The binder covers two neighbouring features of the target, a phosphoesterase from Coprobacillaceae. One is a helix near the chain's end, with a greasy stripe flanked by charged side chains. The other is a set of loops carrying histidines, a tyrosine, arginines and a methionine. The binder is a 72-residue helical minibinder. All the structures and all the outcomes described here are computed, not measured in an experiment.

Target sequence: MRILLISDTHMYNEKMDHILEHEKYDIVIHCGDISVDEDDPHLKKMLVVQGNHDQSFLPITIKKNIDGYHCLITHGQKFDVYRGYDKLSQYMDNNDLQICFHGHTHVPTYIHQNNEIFINPGSVMINRAEYGFGTYAIVEIHQKNINVEFHHADTFEIVDMKIINEGMKILEEFKKLLK

Starting binder sequence: MSSEEDYTPEEKLEVLERFYNRAVENNDLDLADDLDEMFQMLFEDEDISEETREEGEELYEKFMEFVEEALQ

Co-folded model of the target and the binder:
Amino acid sequence: MRILLISDTHMYNEKMDHILEHEKYDIVIHCGDISVDEDDPHLKKMLVVQGNHDQSFLPITIKKNIDGYHCLITHGQKFDVYRGYDKLSQYMDNNDLQICFHGHTHVPTYIHQNNEIFINPGSVMINRAEYGFGTYAIVEIHQKNINVEFHHADTFEIVDMKIINEGMKILEEFKKLLK
Amino acid sequence: MSSEEDYTPEEKLEVLERFYNRAVENNDLDLADDLDEMFQMLFEDEDISEETREEGEELYEKFMEFVEEALQ
Repeated sequence: MRILLISDTHMYNEKMDHILEHEKYDIVIHCGDISVDEDDPHLKKMLVVQGNHDQSFLPITIKKNIDGYHCLITHGQKFDVYRGYDKLSQYMDNNDLQICFHGHTHVPTYIHQNNEIFINPGSVMINRAEYGFGTYAIVEIHQKNINVEFHHADTFEIVDMKIINEGMKILEEFKKLLK
Repeated sequence: MSSEEDYTPEEKLEVLERFYNRAVENNDLDLADDLDEMFQMLFEDEDISEETREEGEELYEKFMEFVEEALQ
């Protein structure tokens, strides 16, 4: 299963369309803050959850079985992800969920914690890191093997996974600002 | 050396200024609600000095002006 994972596109539908045209995938998952009306044709092309800037016709969560993994799709705000993953992890434990796809922070993230996996593609619009560009992710799941690549939203080139280390620093900064 | 667990008010201000500068450089207006809460945590910090509070309030005013201008 090849997943195009996108999030936090806001008003940048043209950027999103260029990514959809460039990439090959089996499914598209949008983790929220898509900022579209109920009749927007993008909603027929992807699984979409409600972000904090979206209208209420979008679901808060989607649960889906992908190649033997029980997956959660959510934006992240309702689980307070700026303060860490404890609330999300507890929800996933209570619901027997193994992988979470989320957004909200505008920080590309790939974390293994408590036998759970958390993947945030970052924002297609712009990430909150020093490098100053947006991202999306390609997630491949095959026979319990998971491969995650992060791509530059404008050039489509694979970005160095060192952005995950910078992302962890930024998430820690958010956490410390909120203590 | 330095504390690694919690930020002092001065460290919160330094980090907030860095996020503000980055938001302006990148025109990142969607950070507004999230930074607002982080500024409030700075101003409510029991250890905040008057100097740090004044500097934080000046930065917060610049941030709100940035957001207001971009929404016009």

On the target, Ile170, Phe174, Leu177 and Leu178 form the greasy stripe, with Glu173 and Lys176 beside it. The loops contribute His10, His53, Tyr82, Arg83 and residues 125 to 130. The binder lays a loop and two helices over them. In each trial, changes are made to the parent sequence, the best design so far, and are carried forward only if the score improves.

## Trial 1: Y7W and R22L

Binder Tyr7, in the loop before helix 1, packs against target Glu173, Lys176 and Leu177. Arg22, in helix 1, packs on Ala129, and its side chain hydrogen-bonds to the backbone of Arg128. The double variant scores far below the parent sequence, which stays. Trp7 keeps all three of Tyr7's neighbours, while Leu22 only packs on Arg128. A likely factor is that leucine's side chain cannot hydrogen-bond, though the two changes are not separated.

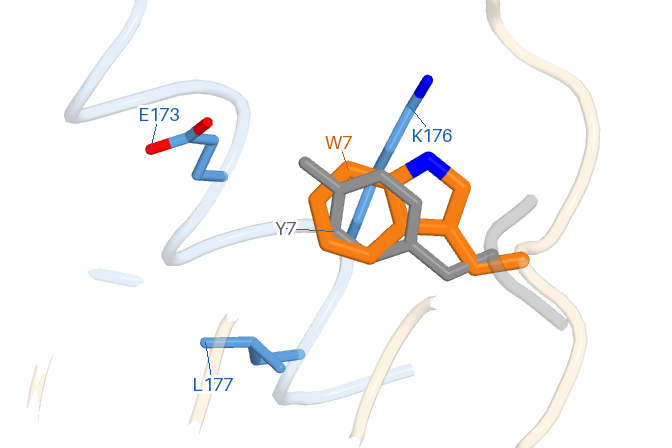
Y7W beside target residues Glu173, Lys176 and Leu177, with the old side chain in gray, the new one in orange and the target in blue. The close-ups each come from a single predicted structure, whose polar contacts are dashed; the text counts only contacts that most of the models share.

## Trial 2: R18Y, L31E and M41K

In helix 1, Arg18 forms a salt bridge with target Glu173. In helix 2, Leu31 packs on Arg128, and Met41 on Leu178 and Lys179. Together the changes are predicted to be very harmful, and the parent sequence is kept. The model gives no trustworthy placement for this variant, so its contacts cannot be read. Tyrosine's lack of a positive charge to pair with Glu173 may contribute.

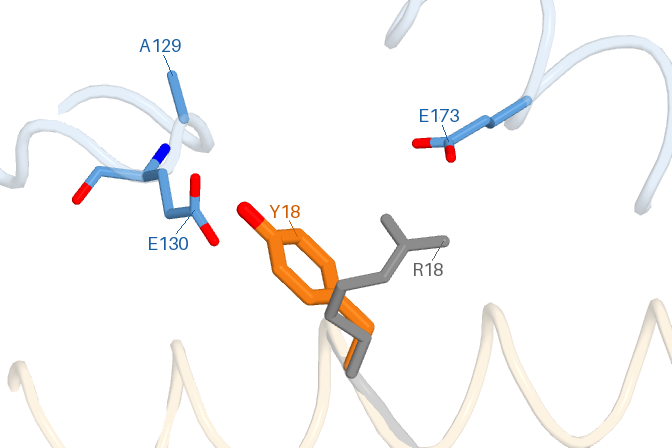
R18Y, laid onto the earlier design's pose, near target residues Ala129, Glu130 and Glu173.

## Trial 3: K12F, D28N and M41S

Lys12, in helix 1, packs on Leu177 and hydrogen-bonds through its side chain to the backbone of Lys179. Asp28, in the loop between the helices, packs on Ile126 and pairs its charge with Arg128. Met41 is as before. By the score, this variant is far inferior, and the parent sequence stands. Again the predicted pose is too uncertain to interpret. Asparagine is neutral, so a lost salt bridge to Arg128 is one plausible cost among the three changes.

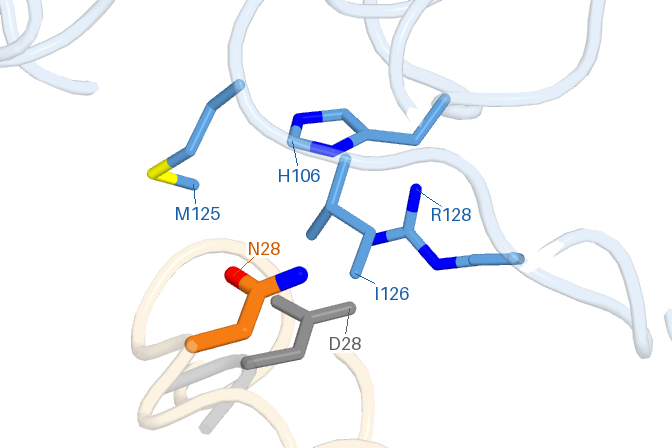
D28N near target residues His106, Met125, Ile126 and Arg128.

## Trial 4: Y7I, E37F and M41Q

Tyr7 and Met41 still have the contacts described above. Glu37, in helix 2, forms a salt bridge with target Arg83 and packs on Leu178. The triple variant is a much poorer predicted binder, and nothing is carried forward. No reliable arrangement emerges from the model. Phenylalanine cannot pair with Arg83's charge, which may matter, but the blame cannot be divided.

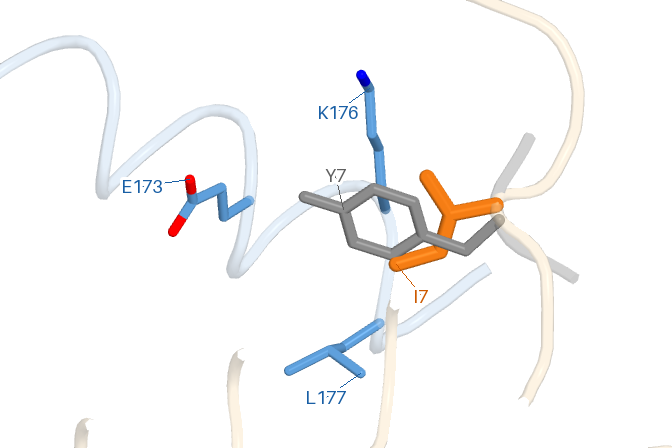
Y7I near target residues Glu173, Lys176 and Leu177.

## Trial 5: F19Y and R22Y

Phe19, in helix 1, packs on Ile170, Glu173, Phe174 and Leu177. Arg22 keeps its contacts with Arg128 and Ala129. The pair is predicted to be harmless, scoring level with the parent sequence, which is retained. Tyr19 packs on Ala129, Glu173 and Phe174 and hydrogen-bonds to Glu173. Tyr22 packs on Arg128 and Ala129, and its side chain hydrogen-bonds to the backbone of Asn127. These polar contacts may offset packing lost at Ile170 and Leu177.

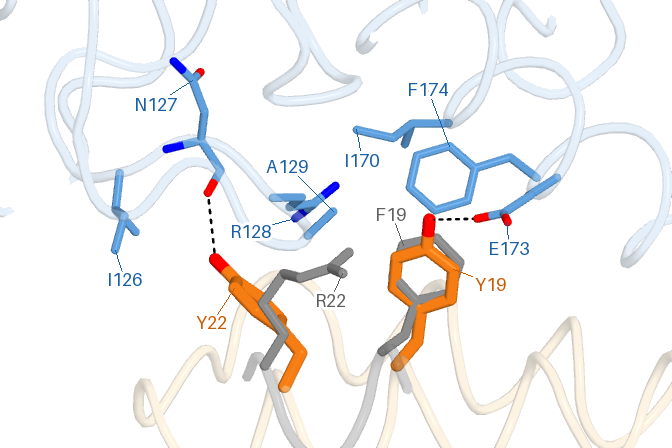
F19Y and R22Y near target residues Ile126, Asn127, Arg128, Ala129, Ile170, Glu173 and Phe174.

## Trial 6: K12R and F19M

The changes replace Lys12, which sits over Leu177 and bonds to the backbone of Lys179, and Phe19 on the greasy stripe. The result scores far below the parent sequence, which remains. Arg12 still packs on Leu177 but now hydrogen-bonds to that residue's backbone, with its positive charge close to that of Lys179. Met19 loses Ile170. Elsewhere, Asp6 loses its salt bridge with Lys179. Losing the aromatic ring at position 19 may contribute, but K12R is not ruled out.

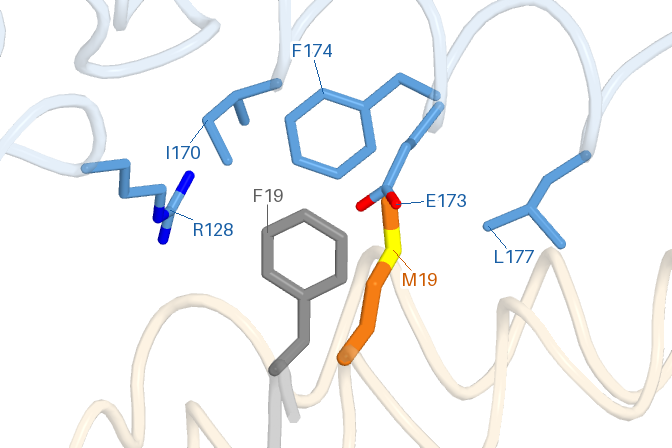
F19M near target residues Arg128, Ile170, Glu173, Phe174 and Leu177.

## Trial 7: E25D, D30S and M41V

Glu25, in helix 1, has no steady contact with the target. Asp30, at the start of helix 2, packs on and hydrogen-bonds to His10. Met41 packs on Leu178 and Lys179. The combination is superior by the score and becomes the new parent sequence. Asp25 still touches nothing, Ser30 hydrogen-bonds to Arg128 instead of His10, and Val41 keeps only Leu178. The contacts are no richer than before, so they do not explain the gain.

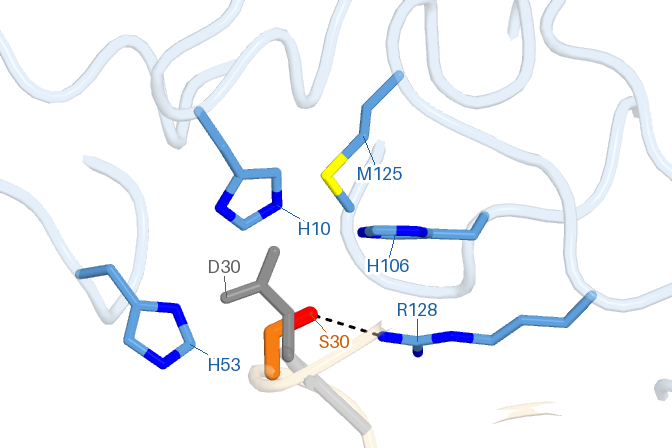
D30S near target residues His10, His53, His106, Met125 and Arg128.

## Trial 8: S3G, N26Y and D28E

Ser3, in the first loop, hydrogen-bonds through its backbone to Lys176. Asn26, in helix 1, packs on Ile126, and Asp28 holds Ile126 and Arg128. With these changes the design is a poorer predicted binder, and the parent sequence stays. Gly3 keeps its bond, Tyr26 adds Gly132, and Glu28 keeps its salt bridge while reaching His106 and Met125. Meanwhile, Asp34 in helix 2 loses its salt bridge with Arg128, a possible cost that the new contacts do not repay.

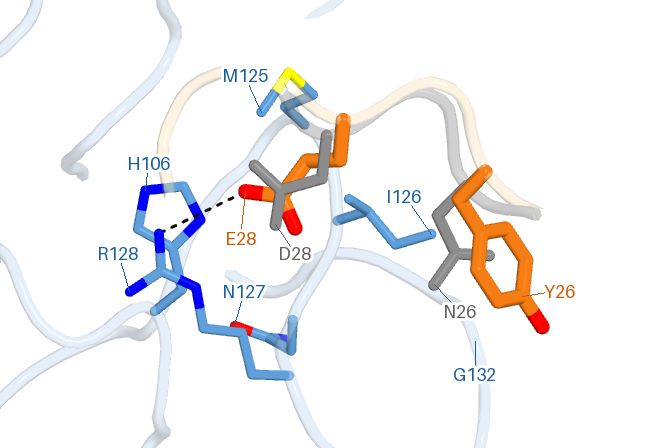
D28E and N26Y near target residues His106, Met125, Ile126, Asn127, Arg128 and Gly132.

## Trial 9: S3G and Y7F

Ser3 offers its backbone bond to Lys176, and Tyr7 packs on Glu173, Lys176 and Leu177. The double variant and the parent sequence score about the same, so the parent is kept. Gly3 loses its steady contact, yet Phe7 packs on the same three residues as Tyr7. Tyrosine's hydroxyl makes no listed contact here, which probably explains why its removal costs little.

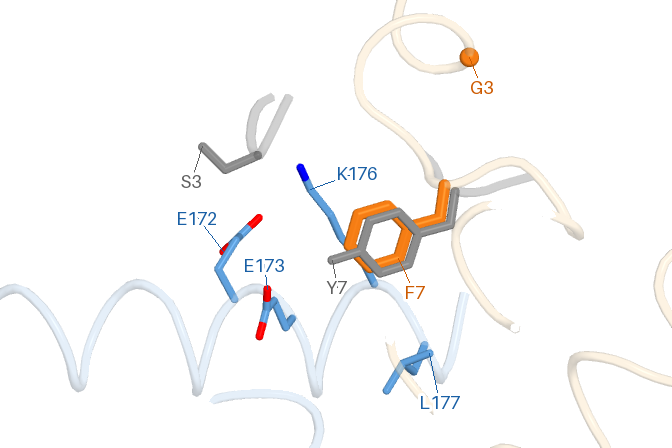
Y7F and S3G near target residues Glu172, Glu173, Lys176 and Leu177.

## Trial 10: Y7D and R22L

Tyr7 has the same three neighbours. Arg22 hydrogen-bonds to the backbone of Arg128 and, in this parent, also forms a salt bridge with Glu130. These changes are predicted to be severely harmful, and neither is adopted. The variant has no dependable modelled pose. Aspartate is small and charged, so it is a poor stand-in for a packing ring, but R22L may share the cost.

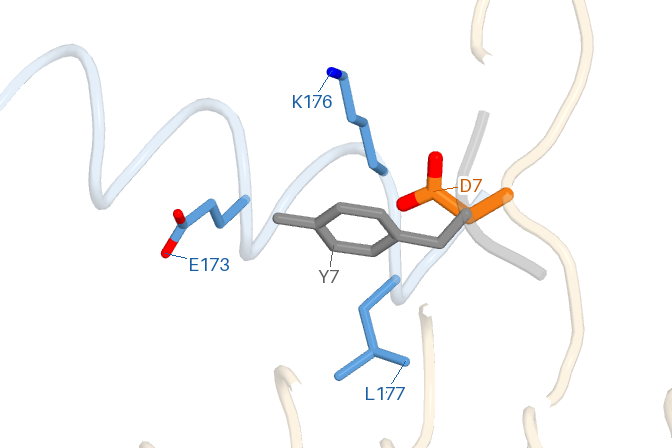
Y7D near target residues Glu173, Lys176 and Leu177.

## Trial 11: F19M, L31V and L35F

Phe19 covers the greasy stripe, Leu31 packs on Arg128, and Leu35, in helix 2, has no steady target contact. The triple variant is far inferior by the score, leaving the parent sequence in place. Met19 now packs only on Phe174, Val31 stays on Arg128, and Phe35 still touches nothing. Lys12 also loses its bond to the backbone of Lys179. The thinner packing around position 19 is a reasonable suspect, not an isolated cause.

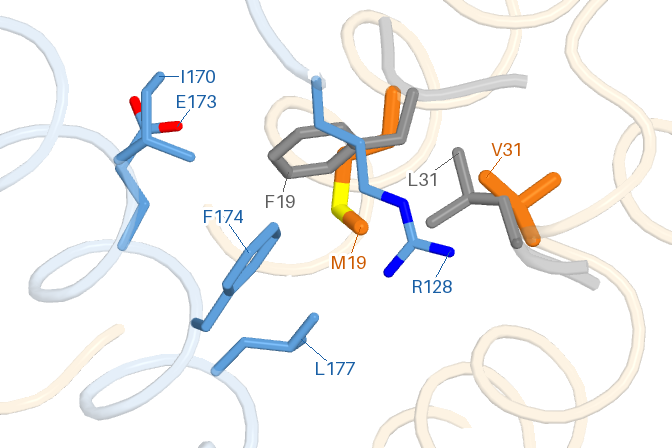
F19M and L31V near target residues Arg128, Ile170, Glu173, Phe174 and Leu177.

## Trial 12: R18N, S30T and D34W

Arg18 pairs with Glu173, and Ser30 hydrogen-bonds to Arg128. Asp34 packs on and hydrogen-bonds to Tyr82 and forms a salt bridge with Arg128. The new design scores far below the parent sequence, which is kept. Asn18 has no steady contact. Thr30 packs on His10 and Met125, with a backbone bond to Arg128, and Trp34 packs on Tyr82, Phe174 and Leu177. The loss of two charge pairs, at positions 18 and 34, may outweigh the added packing.

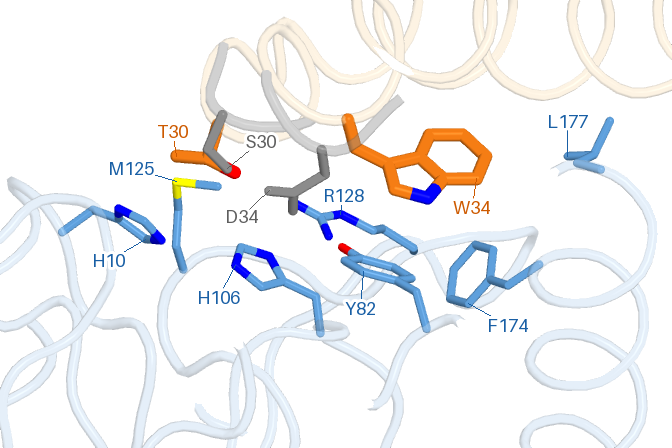
S30T and D34W near target residues His10, Tyr82, His106, Met125, Arg128, Phe174 and Leu177.

## Trial 13: E4N, F19W and L31V

Glu4, in the first loop, only grazes Lys176. Phe19 and Leu31 have their usual contacts. This combination is a poorer predicted binder than the parent sequence, which stays. Asn4 touches nothing steadily, and Val31 remains on Arg128. Trp19 packs on Arg128, Ile170 and Phe174 and hydrogen-bonds to Glu173, but loses Leu177. Tryptophan's extra bulk may suit this spot less well, although three changes were made at once.

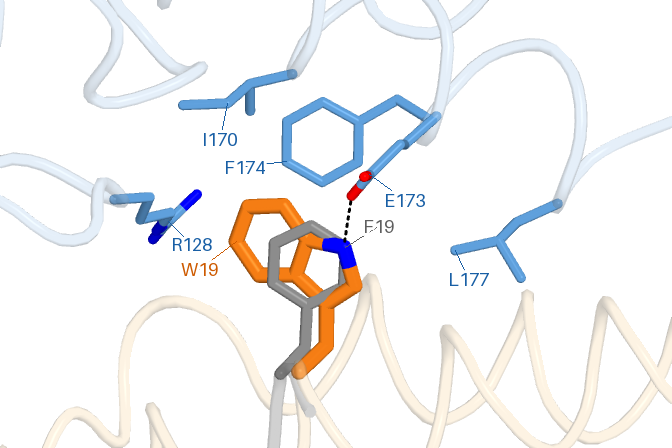
F19W near target residues Arg128, Ile170, Glu173, Phe174 and Leu177.

## Trial 14: S30F and L31F

Ser30 hydrogen-bonds to Arg128, and its neighbour Leu31 packs on the same residue. The double change is predicted to be helpful, and both phenylalanines enter the parent sequence. Phe30 packs on His10, His53 and Met125, while its backbone hydrogen-bonds to Arg128. Phe31 packs on Tyr82, Arg128 and Phe174. The larger aromatic surfaces probably help, though this trial does not show which one matters more.

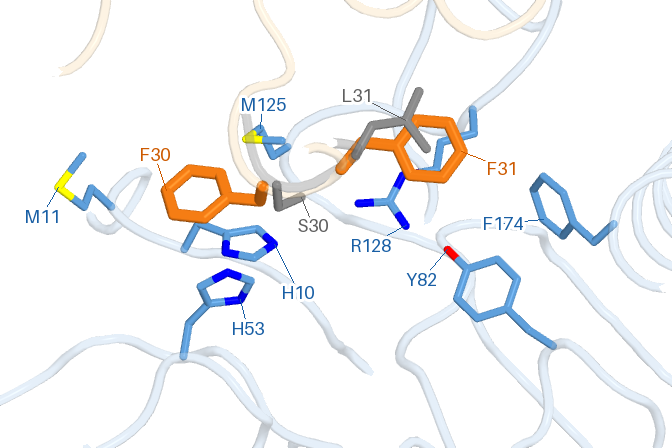
S30F and L31F near target residues His10, Met11, His53, Tyr82, Met125, Arg128 and Phe174.

## Trial 15: S2E and F30S

Ser2, near the start of the chain, has no steady target contact. Phe30 packs on His10, His53 and Met125. The outcome is neutral: the variant scores about level with the parent sequence, which is retained. Glu2 still touches nothing. Ser30 packs on His10 and hydrogen-bonds to Arg128 through both side chain and backbone. That polar contact may make up for the lost packing, which hints that Phe31 supplies much of the previous gain.

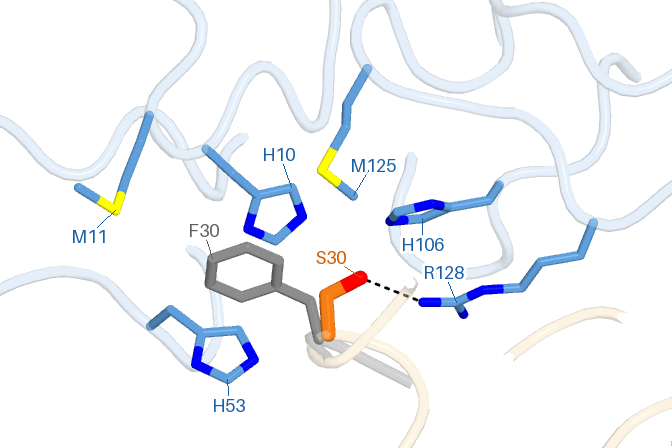
F30S near target residues His10, Met11, His53, His106, Met125 and Arg128.

## The best design and what the target wants

The best design is the parent sequence left after these trials. It differs from the start by E25D, D30F, L31F and M41V, and scores far above it.

Final binder sequence: MSSEEDYTPEEKLEVLERFYNRAVDNNDLFFADDLDEMFQVLFEDEDISEETREEGEELYEKFMEFVEEALQ

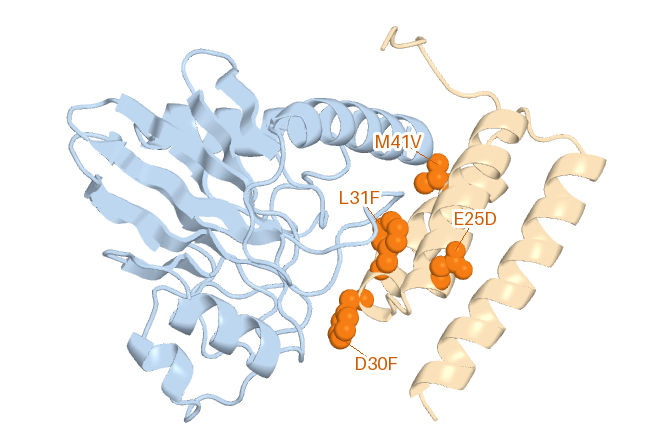
The whole final complex, with the target in pale blue, the binder in pale orange and the side chains that differ from the start as orange spheres.

Over the helix's greasy stripe, the predictions favor an aromatic side chain at binder position 19. Phenylalanine stays, tyrosine is tolerated alongside R22Y, and methionine or tryptophan appears only in losing combinations. Position 7 also seems to want a ring: phenylalanine matches tyrosine, while isoleucine and aspartate fall in poor combinations. Tryptophan does too, but alongside R22L, so it remains unjudged. At position 41, valine sits in a winning set, and lysine, serine and glutamine in losing ones, which suggests a greasy residue.

Facing the loops, position 31 favors phenylalanine against Tyr82, Arg128 and Phe174. Position 30 accepts either phenylalanine or serine.

Charge pairs frame these contacts: Arg18 with Glu173, Asp28 and Asp34 with Arg128, and Glu37 with Arg83. Every set of changes that removes one of these charges scores far lower, though never in isolation, so the safer course is to keep them. Keeping the charge is not always enough, since D28E belongs to a losing set. Lys12 is also best left alone, and position 22 seems to need a side chain that can hydrogen-bond, since tyrosine is tolerated there but leucine twice accompanies large losses.

The predictions therefore favor aromatic packing bordered by matched charges, and they warn against counting contacts alone: some variants gain neighbours and still score worse.